Interviewer: How does a small helical binder cover a patch where greasy leucines and isoleucines lie beside charged aspartates that prefer water? That is the problem posed by our target, a DUF4333 domain-containing protein from Actinomycetota.

The target sequence is: MTWSLKILATLILLSSCASGSNNLEFKVVEEAIPGVLLPDHPHLLTEVSCPEYVNGDLGTVFCTLQVAGKEISVSVIGPDMTNSFTVNPRIKIVKAIQLAQEVKRRLDDDLGVENKIECAPEIRVAHPGELFECEIIDQNGGLHYLQTKIIDFDGSFEIIG

The starting minibinder is: SDEEKEREKNELRSRFKAFNVKNFKPSLRDYLLTSFLKMVRRRLGDDAAAELEAELEAEFAAD

Predicted starting complex, target first:
């Protein structure tokens, strides 16, 4: 096969791909969702799948992805006039580092003692009943452990001991 | 003032009770109670801390 024939076949395929410009836009959205939704831990979001638009109207698109061993849906709105889009999970993603900060705030405020608190796993989907395990390091280097339980789909939680 | 101290003591009591630590593991409960009482002593003095200690320990003993 000559170089000229490979170029011609490539151009024909590119023309077919160009006529499917909506596919290129959805692929860009799929690749961007992890960085938009979890900028600190985009690698925790996998298997992102968005449907193809048929008619080219840009409305709300519902995509799926895997996070923390669960499938969740996200809504994607846009792009707007600046080629920006918004990704909203239909269920909240709770980050251990933010949850630990709130546990620390509650304990520090009510106990008046500075603690170092770390929680795991790194993320949970906000299903009621999901647990985080937290380690408290007191000012003397003593270790204490508590659990938190997610109580609603907004990621509110209670400290259960 | 004495009225302000009583008000603050009641507020601190309510915040601590909202944790509902009675059902926590004994080691965690003891740590949280000790930390709370140190804070009460620091803000409101030994008498307020002793009063809350006696009250809260009695509640933990009542099953």
């Amino acid at each position: 096969m000559t170089w000229s024939l490979k170029i011609l076949a490539t151009l024909i395929l590119l023309s077919s791909c160009a006529s499917g410009s909506n596919n290129l836009e959805f692929k860009v959205v799929e690749e961007a969702i992890p960085g938009v939704l979890l900028p600190d831990h985009p690698h925790l979001l996998t298997e992102v799948s968005c449907p193809e638009y048929v008619n080219g109207d840009l409305g709300t698109v519902f995509c799926t992805l895997q996070v923390a061993g669960k499938e969740i849906s996200v809504s994607v709105i846009g792009p707007d006039m600046t080629n920006s889009f918004t990704v909203n999970p239909r269920i909240k993603i709770v980050k251990a580092i933010q949850l630990a900060q709130e546990v620390k705030r509650r304990l520090d405020d009510d106990l008046g003692v500075e603690n170092k608190i770390e929680c795991a796993p790194e993320i949970r989907v906000a299903h009621p009943g999901e647990l985080f395990e937290c380690e408290i390091i007191d000012q003397n280097g003593g270790l204490h452990y508590l659990q938190t339980k997610i109580i609603d789909f907004d990621g509110s939680f209670e400290i259960i001991g | 003032s004495d009225e302000e101290k009583e008000r603050e003591k009641n507020e601190l009591r309510s915040r601590f009770k909202a944790f509902n630590v009675k059902n926590f593991k004994p080691s965690l409960r003891d740590y949280l109670l000790t930390s709370f009482l140190k804070m009460v002593r620091r803000r409101l003095g030994d008498d307020a801390a002793a009063e809350l200690e006696a009250e809260l320990e009695a509640e933990f003993a009542a099953d």

Designer: Each round mutates the baseline, the best design so far. All structures, and all verdicts on binding, are computed rather than measured. Residues numbered above 100 are the target's; the others we discuss are the binder's.

Interviewer: What does F36N do, in helix 2?

Designer: Phe36 only grazes the target's Asp110 and Leu111, yet the mutation brings a large predicted loss. No reliable pose emerges. The ring may support the binder's own fold.

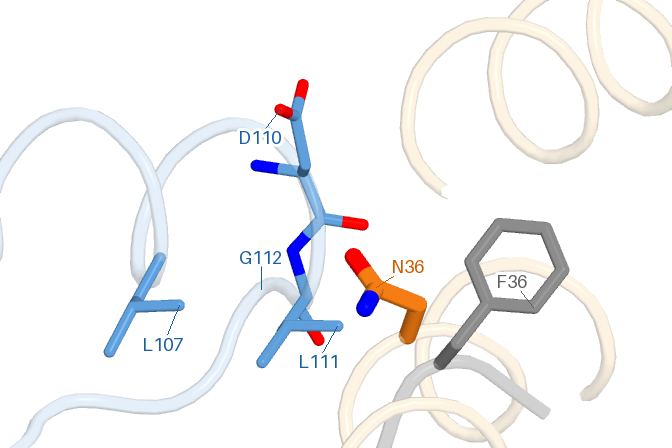
F36N overlaid on the earlier pose near target Asp110 and Leu111, with the old side chain gray, the new one orange and target residues blue. The close-ups each come from a single predicted structure, whose polar contacts are dashed; a bond that most other predictions lack is treated as absent in the text.

Interviewer: And L32M+M39I, on the same helix?

Designer: Both residues rest on Leu111, and Met39 also meets Gly112. The pair scores level with the baseline and is not kept. Those contacts persist, and Arg15 gains a salt bridge to Asp110, so similar hydrophobic side chains seem tolerated.

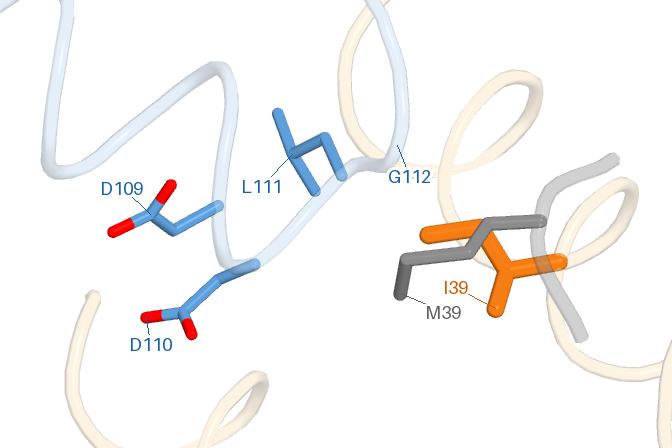
M39I beside target Leu111 and Gly112.

Interviewer: What about Y31T+F36L?

Designer: Tyr31, in helix 2, hydrogen-bonds to Asn115 and lies against Asp138 and His144, while Phe36 skims Asp110 and Leu111. The calculation strongly disfavors the pair and finds no convincing pose. Losing either ring could be responsible.

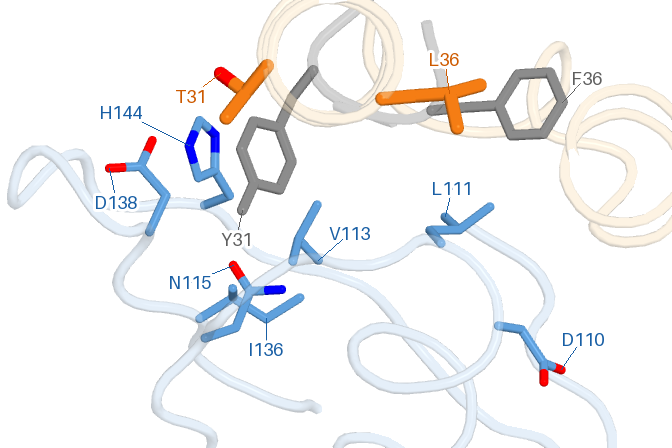
Y31T+F36L with target Leu111, Asn115, Asp138 and His144.

Interviewer: How does N23D+S35R fare?

Designer: Asn23, in the loop, has no lasting target contact; Ser35, in helix 2, sits against Val113. This scores far below the baseline, with no dependable pose. Arginine may be too bulky there, though the added aspartate could also matter.

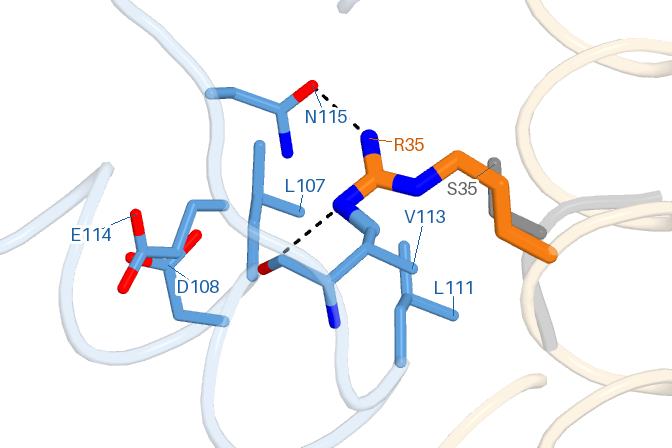
S35R near target Leu111, Val113 and Glu114.

Interviewer: And F24L, in the loop?

Designer: Phe24 covers the target's C-terminal Ile159, Ile160 and Gly161. Leucine is expected to reduce affinity. It hardly reaches them, and Leu28 loses Gly161, although Arg15 bridges to Asp110. The ring's breadth probably matters.

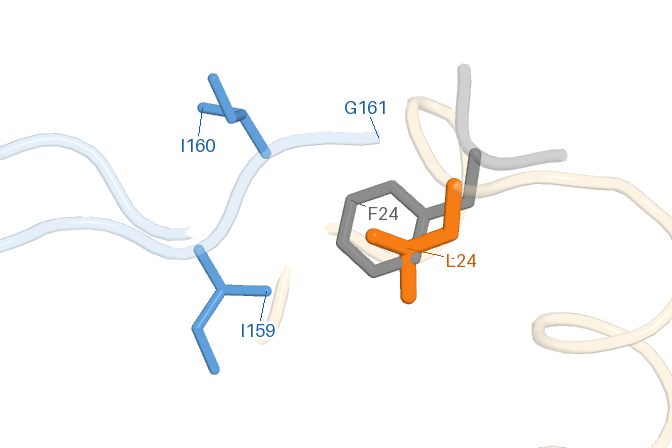
F24L beside target Ile159, Ile160 and Gly161.

Interviewer: What happens with Y31F?

Designer: Tyr31, lying on Asp138 and His144, gives up its hydroxyl and its hydrogen bond to Asn115. The result is a predicted gain and becomes the baseline. Phe31 keeps Asp138 and His144 and adds Val113 and Ile136. A nonpolar ring seems to settle better here, without the cost of stripping water from a hydroxyl.

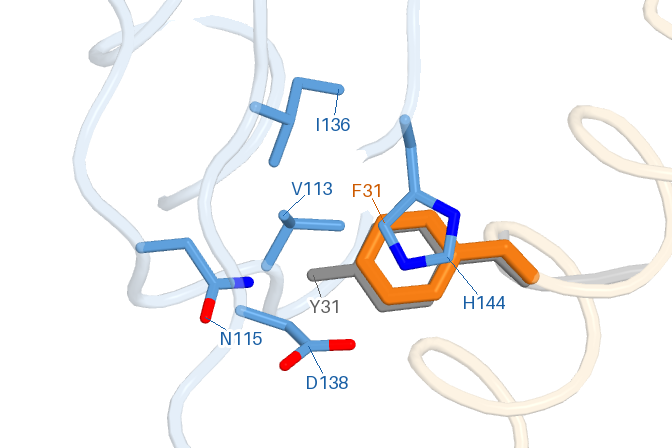
Y31F among target Val113, Asn115, Ile136, Asp138 and His144.

Interviewer: What of F16Y+F24S?

Designer: Phe16, in helix 1, touches Leu111, and Phe24 spans the target's tail. The variant scores far below the baseline. Tyr16 still meets Leu111, but Ser24 retains only Gly161, and a backbone hydrogen bond that this baseline makes between Phe36 and Leu111 disappears. Lost loop packing is a plausible cause, though not isolated.

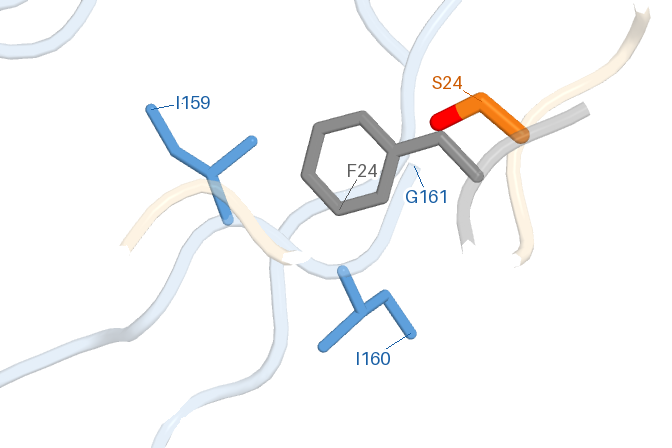
F24S beside target Ile159, Ile160 and Gly161.

Interviewer: And L32R?

Designer: Leu32 leans on Leu111. Arginine is strongly disfavored by the calculation, and the binder's placement becomes uncertain. Burying a charge against leucine is probably costly.

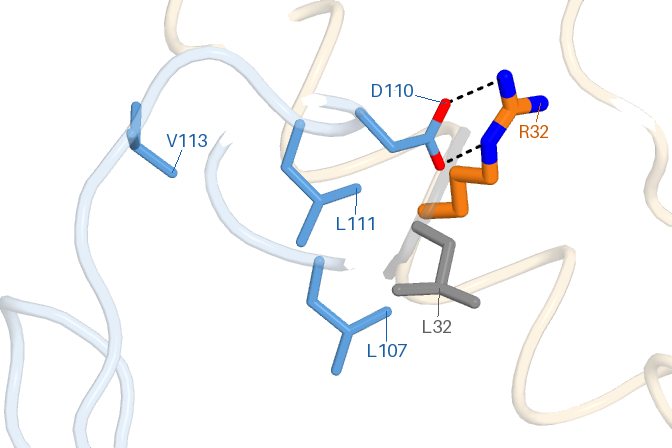
L32R near target Leu107, Leu111 and Val113.

Interviewer: How does F24L behave with Phe31 present?

Designer: Phe24 still lies across Ile159, Ile160 and Gly161 in the baseline. This time the predicted loss is large. Leu24 holds only Ile160, Leu28 leaves Gly161, and the Phe36 backbone bond goes, suggesting a disturbance that spreads beyond the loop.

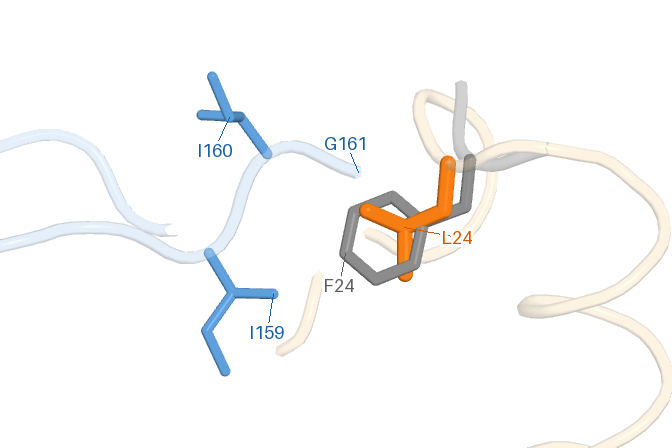
F24L with target Ile159, Ile160 and Gly161.

Interviewer: What does F19P do?

Designer: Phe19, in helix 1, now contacts Arg106, Leu107, Asp110, Leu111 and Ile159. Proline is expected to reduce affinity sharply. It merely brushes Ile159, and the Phe36 backbone bond is lost. Besides removing a broad surface, proline may distort the helix.

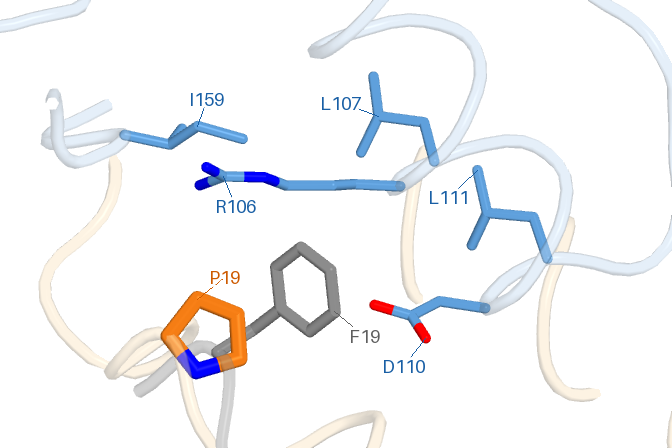
F19P facing target Arg106, Leu107, Asp110, Leu111 and Ile159.

Interviewer: And R15E+L28F?

Designer: Arg15, in helix 1, lies against Asp110; Leu28, in helix 2, meets Leu146 and Gly161. Together the mutations score far below the baseline, leaving no trustworthy pose. Glutamate might repel Asp110, phenylalanine might crowd its site, or both.

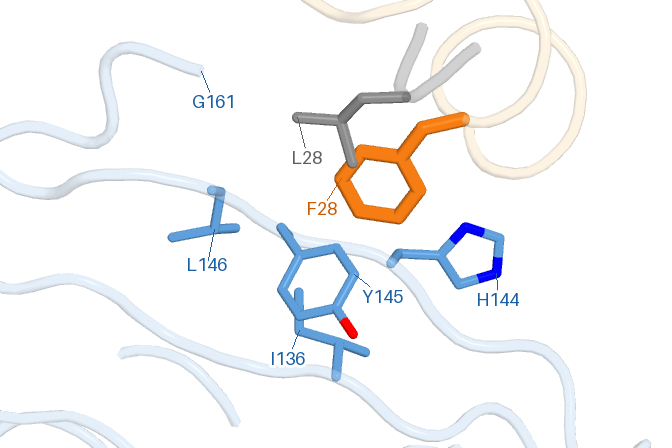
L28F near target Ile136, His144, Leu146 and Gly161.

Interviewer: What about F16Y+F31R?

Designer: Phe16 contacts Leu111, and Phe31 covers Val113, Ile136, Asp138 and His144. A large predicted loss follows. Tyr16 keeps its contact. Arg31 gains a hydrogen bond to Asn115 and a salt bridge to Asp138 but abandons Val113 and Ile136, while Leu28 trades Gly161 for Ile136 and His144. The polar bonds may not repay the lost packing, though Tyr16 could share the blame.

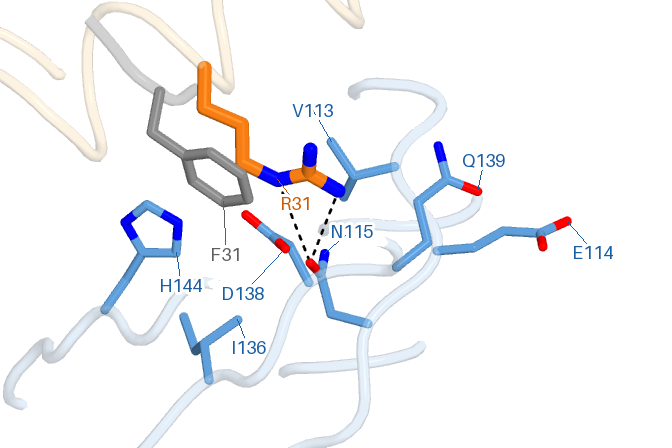
F31R among target Val113, Asn115, Ile136 and Asp138.

Interviewer: How about R42A, in helix 2?

Designer: Arg42 has no persistent partner on the target. Predicted binding is essentially unchanged, so arginine stays. Alanine finds no partner either, which suggests a peripheral position.

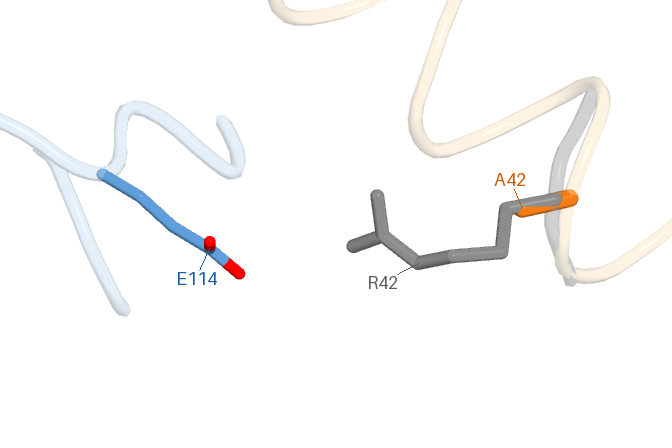
R42A near target Glu114.

Interviewer: And K25E+F31L?

Designer: Lys25, in the loop, grazes Gly161, while Phe31 occupies its patch around Ile136. The calculation disfavors the pair. Glu25 brushes Tyr145, Leu31 keeps only Asp138 and His144, and Leu28 loses Gly161. Leucine may be too short to replace the ring.

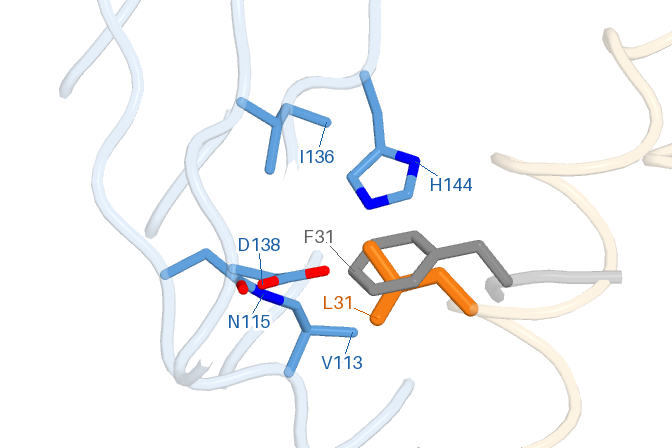
F31L with target Val113, Ile136, Asp138 and His144.

Interviewer: What comes of F31L+S35T?

Designer: Phe31 and Ser35 share Val113, with the ring also reaching Ile136, Asp138 and His144. This round scores far below the baseline. Leu31 retains just His144, Thr35 touches Gly112 and Val113, and the Phe36 backbone bond vanishes. Threonine's extra methyl may displace the helix, compounding the missing ring.

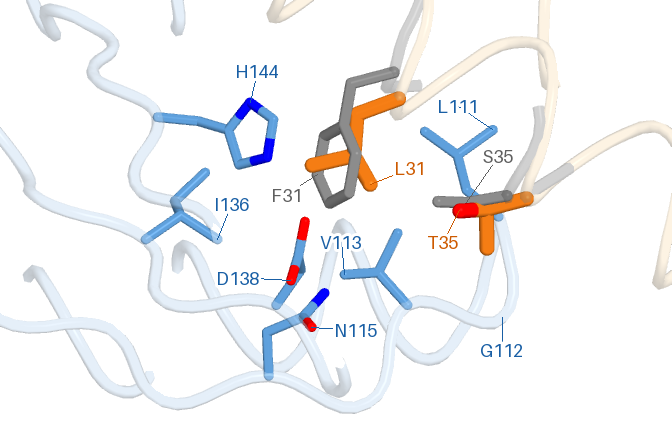
F31L+S35T near target Gly112, Val113 and His144.

Interviewer: And F19Y+K25S?

Designer: Phe19 lies on Arg106, Leu107, Asp110, Leu111 and Ile159; Lys25 scarcely reaches Gly161. The pair is expected to enhance affinity and is carried forward. Tyr19 packs against Leu107, Asp110 and Leu111 and hydrogen-bonds to Asp110, while Ser25 has no stable contact. Arg15 gains a hydrogen bond to the Asp109 backbone, and Phe24 loses Ile159. Tyrosine plausibly suits this boundary between greasy and acidic surface, but neither mutation appears alone.

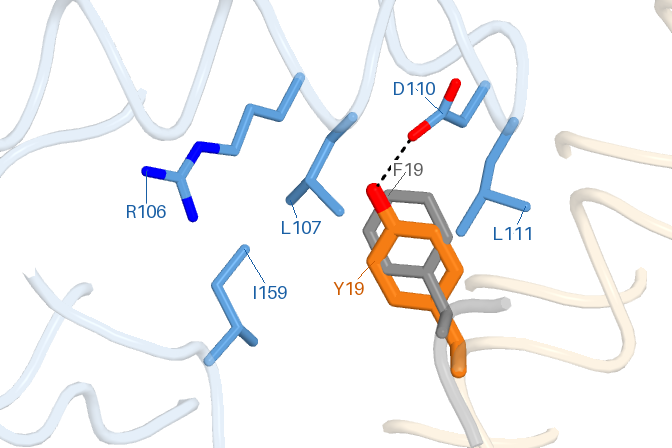
F19Y facing target Leu107, Asp110 and Leu111.

Interviewer: Which design comes out best?

Designer: The one carrying F19Y+K25S+Y31F, which scores far above the start and has a confidently predicted interface. Its model also shows Ser27 hydrogen-bonding to His144 and Arg42 forming a salt bridge with Glu114.

Its sequence is: SDEEKEREKNELRSRFKAYNVKNFSPSLRDFLLTSFLKMVRRRLGDDAAAELEAELEAEFAAD

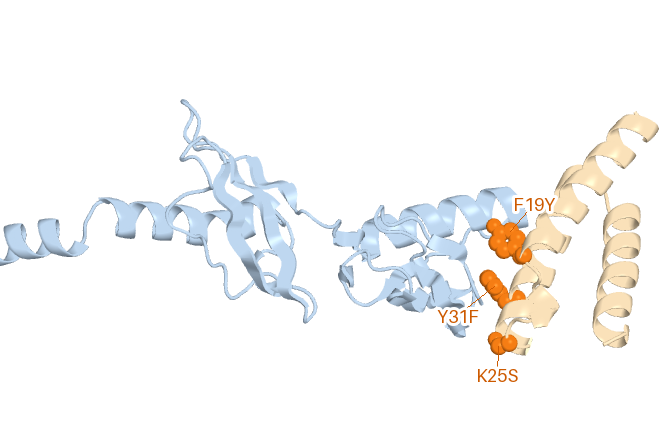
The final complex, with the target pale blue, the binder pale orange and side chains that differ from the start as orange spheres.

Interviewer: So what does this target want from a binder?

Designer: The predictions favor three aromatic anchors: Phe31 reaching Val113 and Ile136, Phe24 across the target's tail, and a ring at 19 against Leu107 and Leu111, where tyrosine can also bond to Asp110. Hydrophobic residues at 16, 32, 36 and 39 surround Leu111, and Leu28 covers Leu146. A small Ser35 and a positive Arg15 look worth keeping, although that evidence comes from paired mutations.

The calculations disfavor shrinking the anchors, proline at 19, arginine at 32 and asparagine at 36. Extra hydrogen bonds or salt bridges do not guarantee a predicted gain; they seem most useful where the hydrophobic packing is largely preserved.